Mutating a nanobody against a DUF732 protein

The target, a DUF732 domain-containing protein from Nocardiopsaceae: MRALTATLAALALTAATACGNSGPDLPEHEQAFLDALYEDAKQAGSGIHGLGDQDNLDLGYAVCEDLADGMAPTDVVASLQPAGEETPISKVASSLVGHADVYLCDTDE

The starting nanobody: DVQLQASGGGSVQAGGSLRLSCVASQNISSFSSMGWYRQVPGSQRERVALILPRATVEAGSVEGRFTISRDNAKNSIYLQMNNLKPEDSAVYYCRAHRDRSYWGQGTQVTVSS

Structure prediction before any mutation:
Amino acid sequence: MRALTATLAALALTAATACGNSGPDLPEHEQAFLDALYEDAKQAGSGIHGLGDQDNLDLGYAVCEDLADGMAPTDVVASLQPAGEETPISKVASSLVGHADVYLCDTDE
Amino acid sequence: DVQLQASGGGSVQAGGSLRLSCVASQNISSFSSMGWYRQVPGSQRERVALILPRATVEAGSVEGRFTISRDNAKNSIYLQMNNLKPEDSAVYYCRAHRDRSYWGQGTQVTVSS
């Protein structure tokens, strides 16, 4: 007697399909920008993560547009630092400009 | 196409105030950022204010005298300019970004001492 073993092993697998969709919907360079920014924000005591990922990316790309227009990096940093009062953005302005230049400005959008 | 119309410039004496307006032809909530820039002839443009969905930033160079704001119902952003100085004299432009940058036509601000 020959066993008809349809071993339905496990096709299961899964799921993995959802991983791409449930993970960040961001390109790697955008995620790298956020990771670097949030690490520096932690050390500076900045609550910049409270703006949310998309607002922080939009800010980084605004920095890139200013640099592409020929604005010096030190002037871009100064444009993020209002007089008299520290803000979540102003506390990390140098880091934000530097990380945008490294991770966001070298890629086409 | 996106069109931005800046207005509200004019001549004012030092210490005075002006309010600039920028009206978009489309819903401004669709833009990732908007801002105000100024340019003196022969110089590079300077960003004086930026507005994001949940944040605003005004440049240190304006010393807390300028405030950017938004009214989504009017598809407009504004720049309130107080205690104006002669060095604030420039052409002011609004900018919006979505898929690319869109620029308004400038509005002249002239501050006399």

The site is mostly helical. Target E65, D66 and D69 form an acidic patch, met by the binder's CDR3 and framework residues Y37 and R47. CDR2 covers target D55 and D58 and the nonpolar L51, L59, A62 and L80.

All structures and binding effects here are computed, and only experiments could confirm them. Numbering runs sequentially along each chain, and residues are the binder's unless assigned to the target. Each candidate is made from the parent sequence, the best design so far.

Problem: What does S32G+P53H+R95Y, one mutation in each CDR, do?

Solution: Predicted affinity falls sharply. In the parent, S32 rests against target D58, P53 against target D55, and R95 forms salt bridges with target E65, D66 and D69. Losing that positive charge may matter, but the candidate cannot be placed reliably and no mutation is isolated.

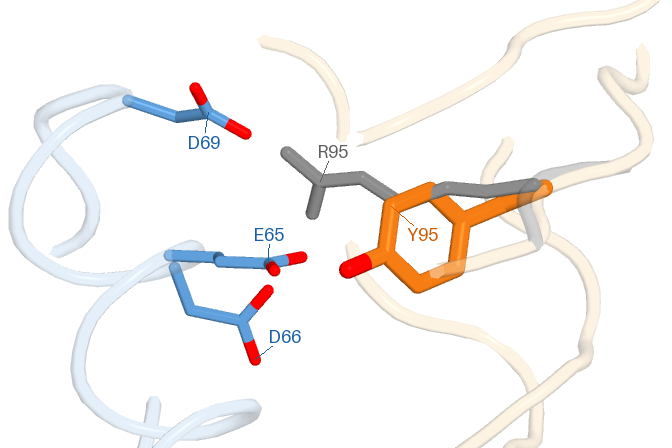
R95Y overlaid on the parent's pose, with the old side chain gray, the new one orange, and target E65, D66 and D69 blue. Dashes in these pictures mark polar contacts in a single prediction; the discussion ignores those that don't recur across predictions.

Problem: How does A59E in CDR2 fare?

Solution: It is predicted to bind far worse. A59 sits against target S79. The glutamate's placement is uncertain, but a longer, negative side chain plausibly suits neither the space nor this acidic target.

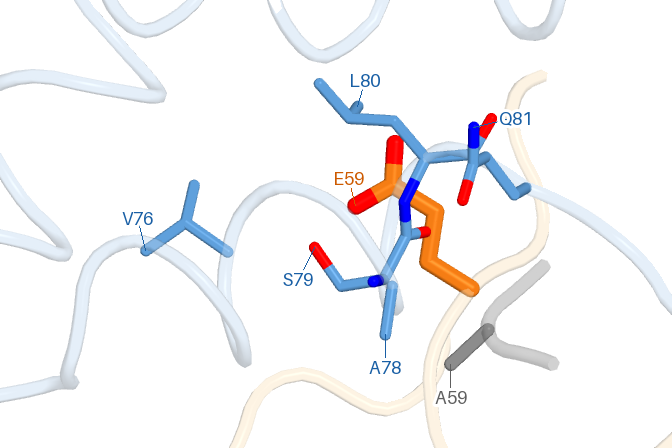
A59E overlaid on the parent's pose, near target A78, S79 and L80.

Problem: What follows from R95F alone?

Solution: Predicted affinity decreases greatly, and no dependable complex emerges. Phenylalanine cannot replace arginine's salt bridges to the target's acidic patch, a likely cost for the earlier tyrosine too.

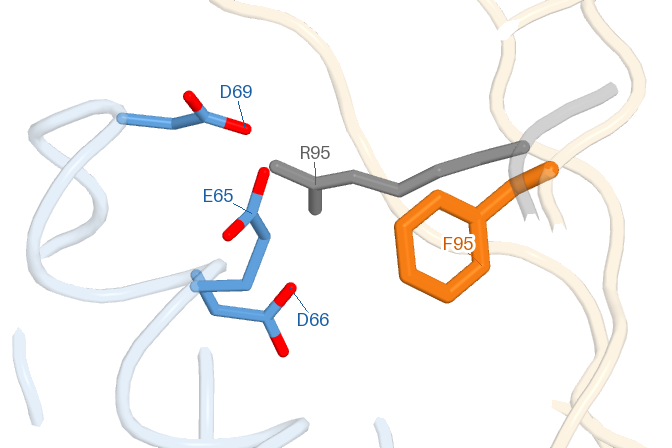
R95F beside target E65, D66 and D69.

Problem: Does S101T in CDR3 change anything?

Solution: The candidate is predicted to bind more weakly. Serine and threonine both hydrogen-bond to target E65, so the contacts do not explain the cost of the added methyl group.

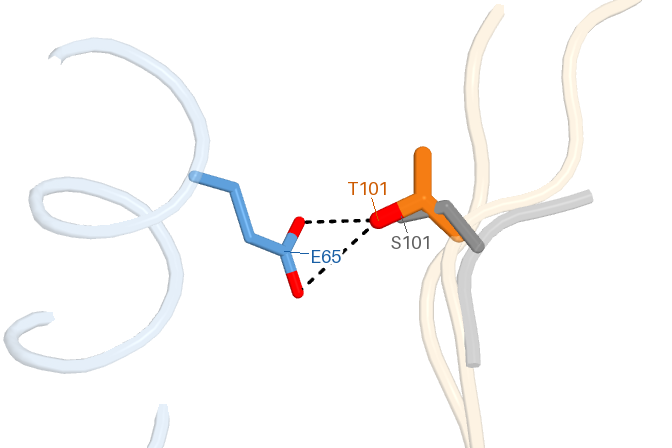
S101T beside target E65.

Problem: What is the effect of H97T, also in CDR3?

Solution: Predicted affinity rises, and this becomes the parent sequence. H97 lies against target E65 and hydrogen-bonds to it, whereas the smaller threonine only grazes it. That reduced contact leaves the gain unexplained.

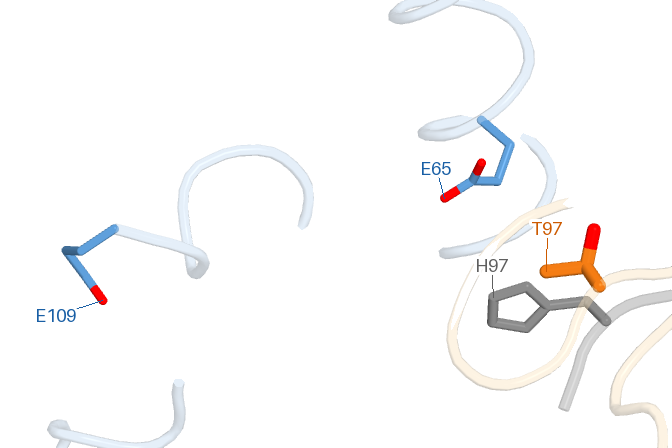
H97T with target E65 and E109.

Problem: How does L50Q in CDR2 compare?

Solution: It is predicted to bind much more weakly. L50 covers the methyl group of target A62. The new contacts are uncertain, but a polar amide is probably a poor partner for that surface.

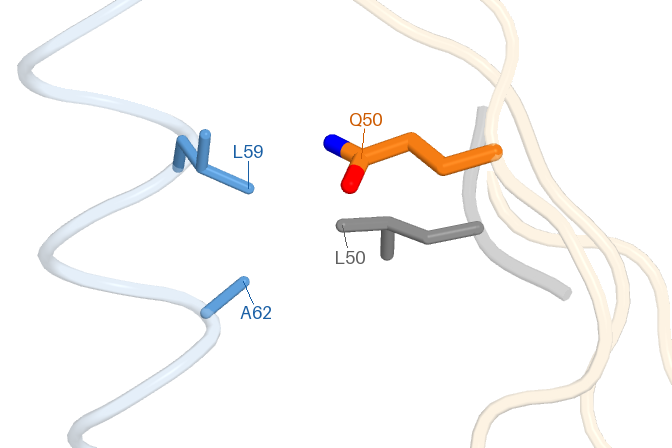
L50Q near target L59 and A62.

Problem: What happens with E58I+A59L+T97K?

Solution: Predicted affinity falls steeply. In the parent, E58 skims target S79, Q81 and P82, A59 meets target S79, and T97 brushes target E65. Leucine may crowd position 59, as glutamate might have, but without a reliable model or separate tests the cause stays open.

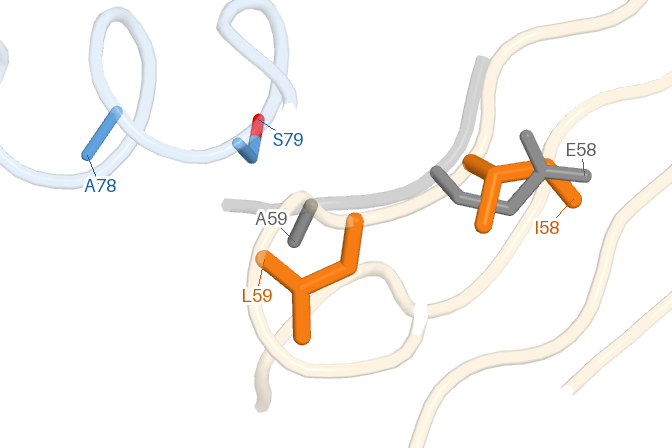
A59L and E58I near target A78 and S79.

Problem: Where does P53N+E58W+S101R lead?

Solution: This candidate is predicted to bind far worse, with no trustworthy placement. It replaces the proline against target D55 and the serine bonded to target E65, and adds a bulky ring at the interface's edge. Any of these could contribute.

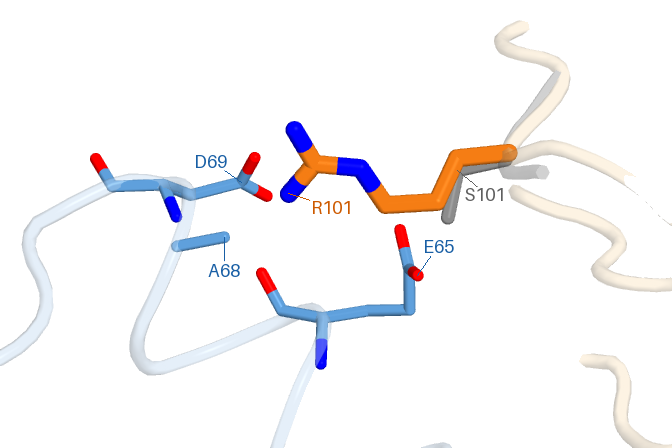
S101R overlaid on the parent's pose, with target E65, A68 and D69.

Problem: What does L52I in CDR2 do?

Solution: Predicted affinity increases, and I52 joins T97 in the parent sequence. Leucine contacts target D58 and L59, while isoleucine lies against target D55. Branching closer to the backbone may fit this stretch of helix better.

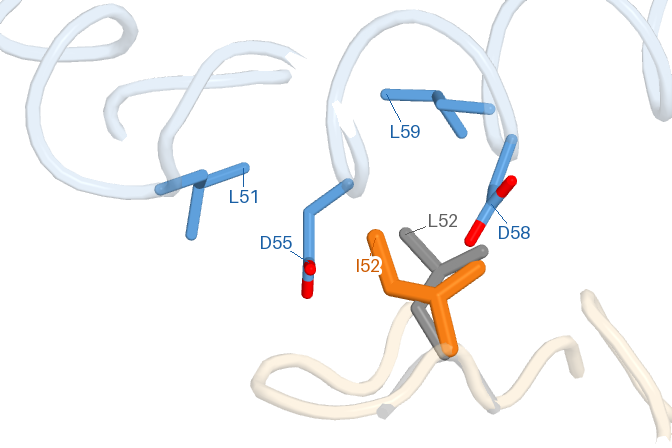
L52I among target L51, D55, D58 and L59.

Problem: How does S32K in CDR1 fare?

Solution: Predicted affinity is about unchanged, so the parent stays. Lysine rests against target D58 as serine does, forming no salt bridge despite their opposite charges.

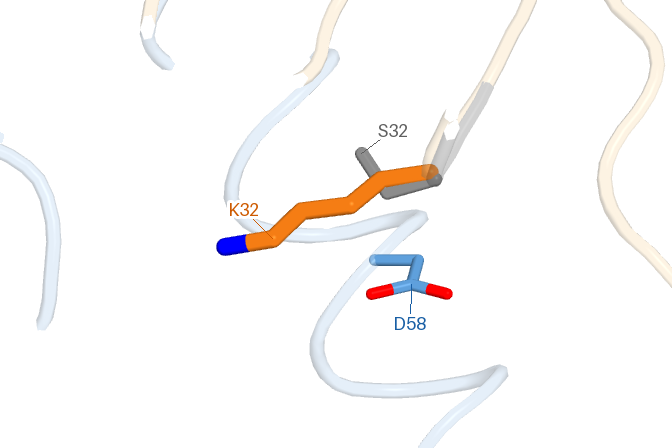
S32K beside target D58.

Problem: What about S32K+V57I+T97H?

Solution: The candidate is predicted to bind more tightly and becomes the parent sequence. K32 still touches target D58 and now forms a salt bridge with target E109. The restored H97 keeps threonine's contact with target E65 and adds a hydrogen bond to target E109. I57, like valine, meets target L80 and I89, perhaps filling that nonpolar space more fully. No mutation can take sole credit, and the earlier results at 32 and 97 suggest that context matters.

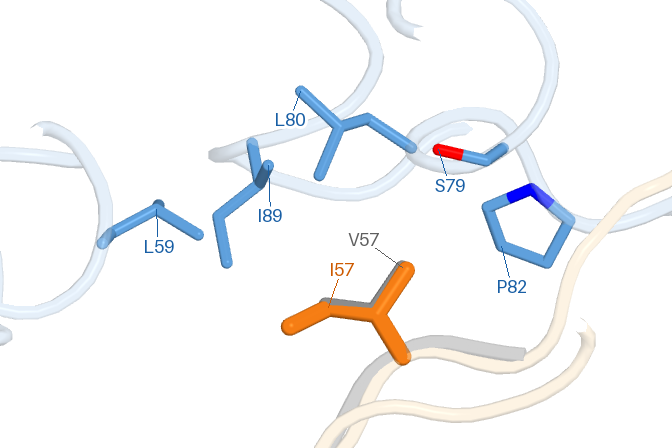
V57I near target L80, P82 and I89.

Problem: How does S33L+A55K+E58T compare?

Solution: Predicted affinity decreases sharply. The original residues make only glancing contacts: S33 with target A62, A55 with target L51 and I89, and E58 around target S79. Added bulk or a charge beside nonpolar residues might interfere, but the complex is too uncertain to tell.

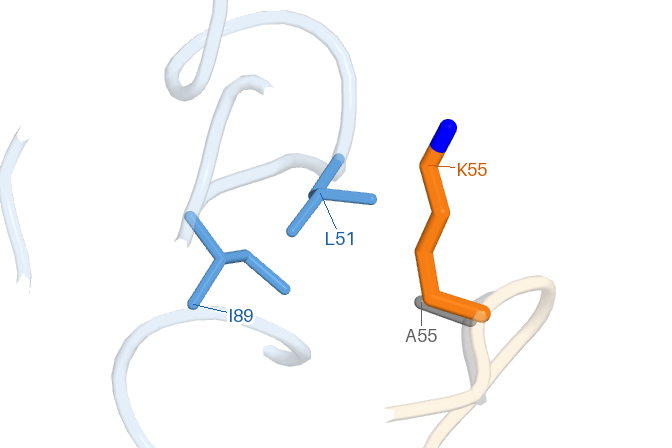
A55K overlaid on the parent's pose, near target L51 and I89.

Problem: What is the effect of L50Y?

Solution: It is predicted to bind much worse, and its position on the target is unresolved. Tyrosine is larger and more polar than leucine. Together with L50Q, this suggests that target A62 prefers a medium-sized aliphatic neighbor.

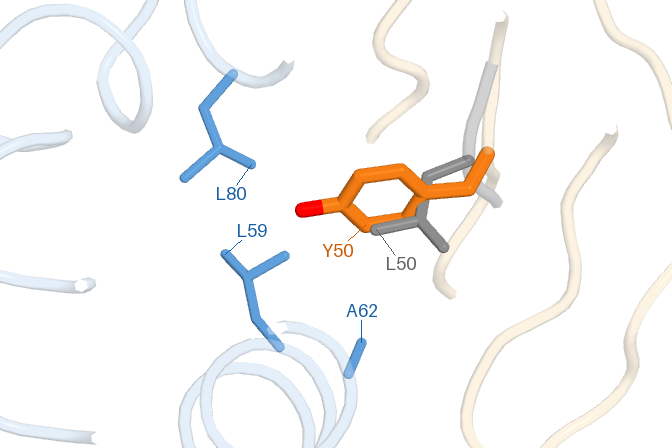
L50Y near target L59, A62 and L80.

Problem: What comes of P53G+E58F+R98L?

Solution: Predicted affinity falls a long way. P53 contacts target D55, E58 is peripheral, and R98 just reaches target E109. Glycine could loosen CDR2 and leucine removes a positive charge, though no reliable structure supports either explanation.

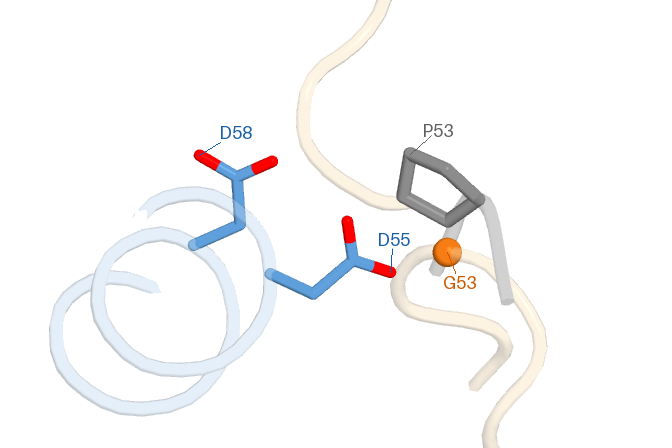
P53G overlaid on the parent's pose, with target D55 and D58.

Problem: How does L50N+P53A+R54N, all within CDR2, fare?

Solution: It is predicted to bind far more weakly. In the parent, L50 meets target A62, P53 and R54 meet target D55, and R54 also lies along target L51. The new contacts are unknown. Polarity at 50 echoes L50Q, but the other mutations may share the blame.

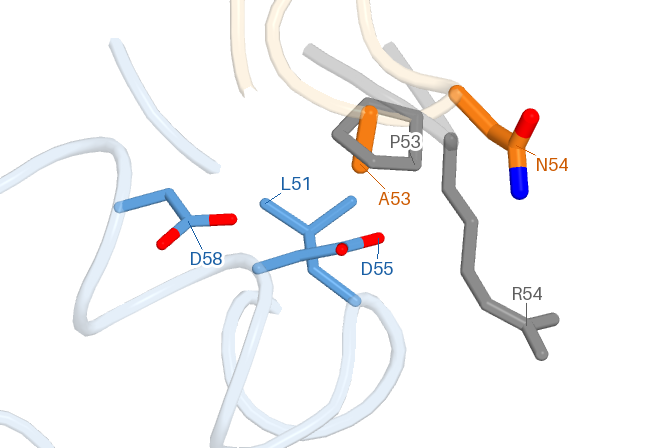
R54N and P53A near target L51, D55 and D58.

Problem: What does I52L+P53R+E58D do?

Solution: Predicted affinity decreases greatly. L52 keeps contact with target D55 and regains target D58 and L59. R53 leaves target D55 to touch target Q54 and form a salt bridge with target D58, while the binder's own D58 stays peripheral. These added contacts do not explain the loss, which may reflect undoing L52I or giving up proline's rigidity.

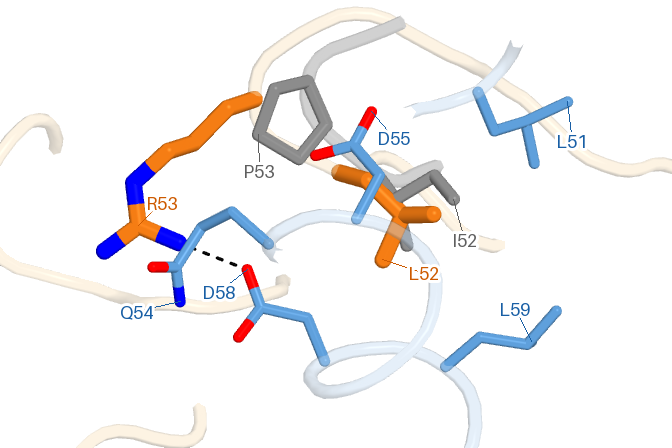
I52L and P53R with target Q54, D55, D58 and L59.

Problem: What happens with R54F?

Solution: The candidate is predicted to bind far worse and cannot be positioned with confidence. R54 lies against target L51 and D55, with a backbone hydrogen bond to the latter. A rigid, neutral ring probably matches this partly nonpolar, partly acidic surface less well than arginine's flexible, positive chain.

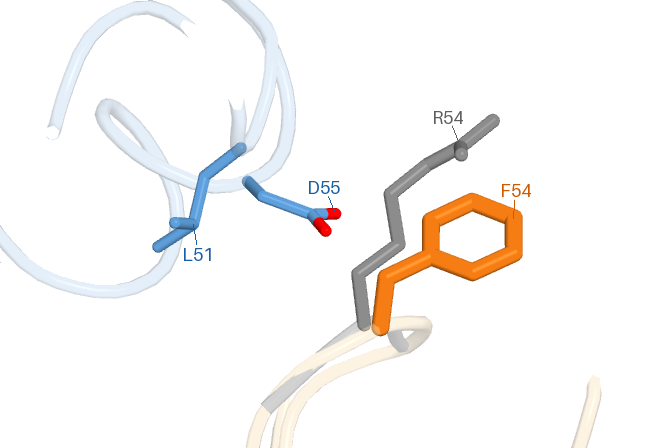
R54F beside target L51 and D55.

Problem: How does H97Y compare?

Solution: Predicted affinity holds roughly steady, and the parent keeps H97. Tyrosine retains contact with target E65 and reaches target Y61, but target E109 loses its hydrogen bond from H97 and its salt bridge with K32. The gains and losses may cancel.

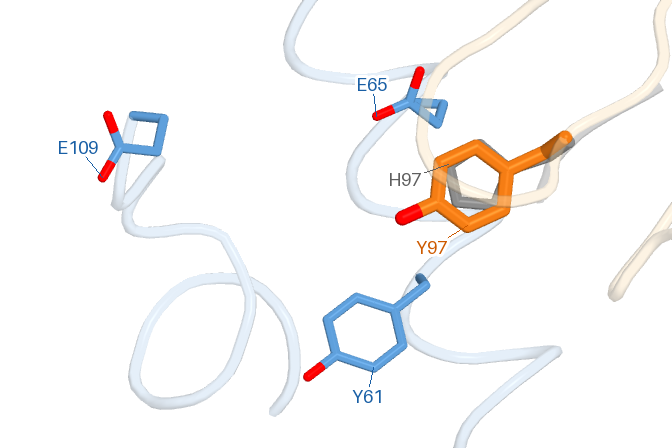
H97Y with target Y61, E65 and E109.

Problem: What does S101R do by itself?

Solution: Predicted affinity falls sharply. In place of serine's hydrogen bond to target E65, arginine bonds to that residue's backbone and forms a salt bridge with target D69. Meanwhile K32 and H97 lose their bonds to target E109, so a local gain may be outweighed by disruption elsewhere.

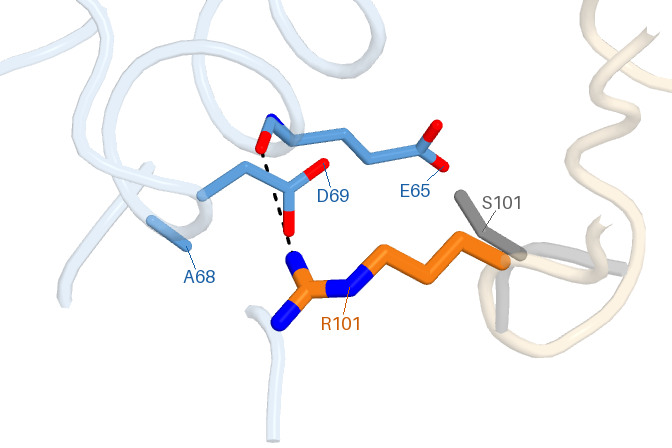
S101R with target E65, A68 and D69.

The best design overall is S32K+L52I+V57I, with position 97 back at its original histidine. It is predicted to bind far better than the starting nanobody, and its interface is modelled with confidence.

Final sequence: DVQLQASGGGSVQAGGSLRLSCVASQNISSFKSMGWYRQVPGSQRERVALIIPRATIEAGSVEGRFTISRDNAKNSIYLQMNNLKPEDSAVYYCRAHRDRSYWGQGTQVTVSS

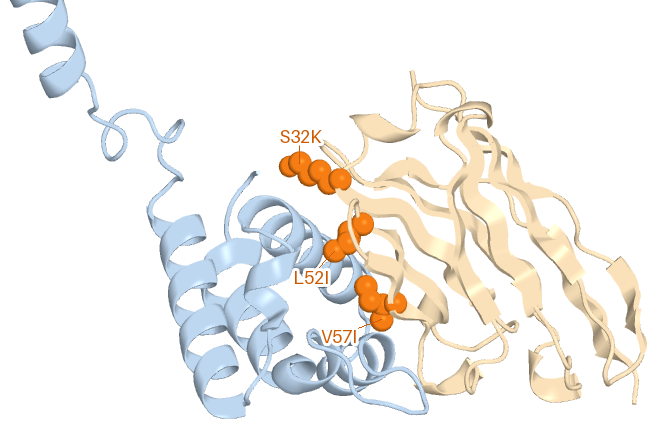
The final complex, with the target pale blue, the binder pale orange, and the side chains of S32K, L52I and V57I as orange spheres.

Against the target's acidic residues, the predictions favor well-placed positive and polar groups: K32 and H97 toward target E109, and a small serine at 101 toward target E65. Position 97 is comparatively tolerant, accepting threonine or tyrosine in the backgrounds tried. Arginine is favored at 54 and 95, although R95's initial salt bridges are not among the final contacts. The framework also contributes, untested by mutation: Y37 and R47 bond to target D66, Q44 to the backbone of target D69, and G60 to that of target Q81.

In CDR2, the predictions favor closely fitting nonpolar side chains: L50 at target A62, I52 and P53 at target D55, I57 at target L80 and I89, and a small A59 at target S79. The case for P53 rests only on combined mutations. The predictions argue against polar or aromatic residues at 50, aromatic rings at 54 and 95, and larger side chains at 59 and 101, even when the replacement offers a new salt bridge.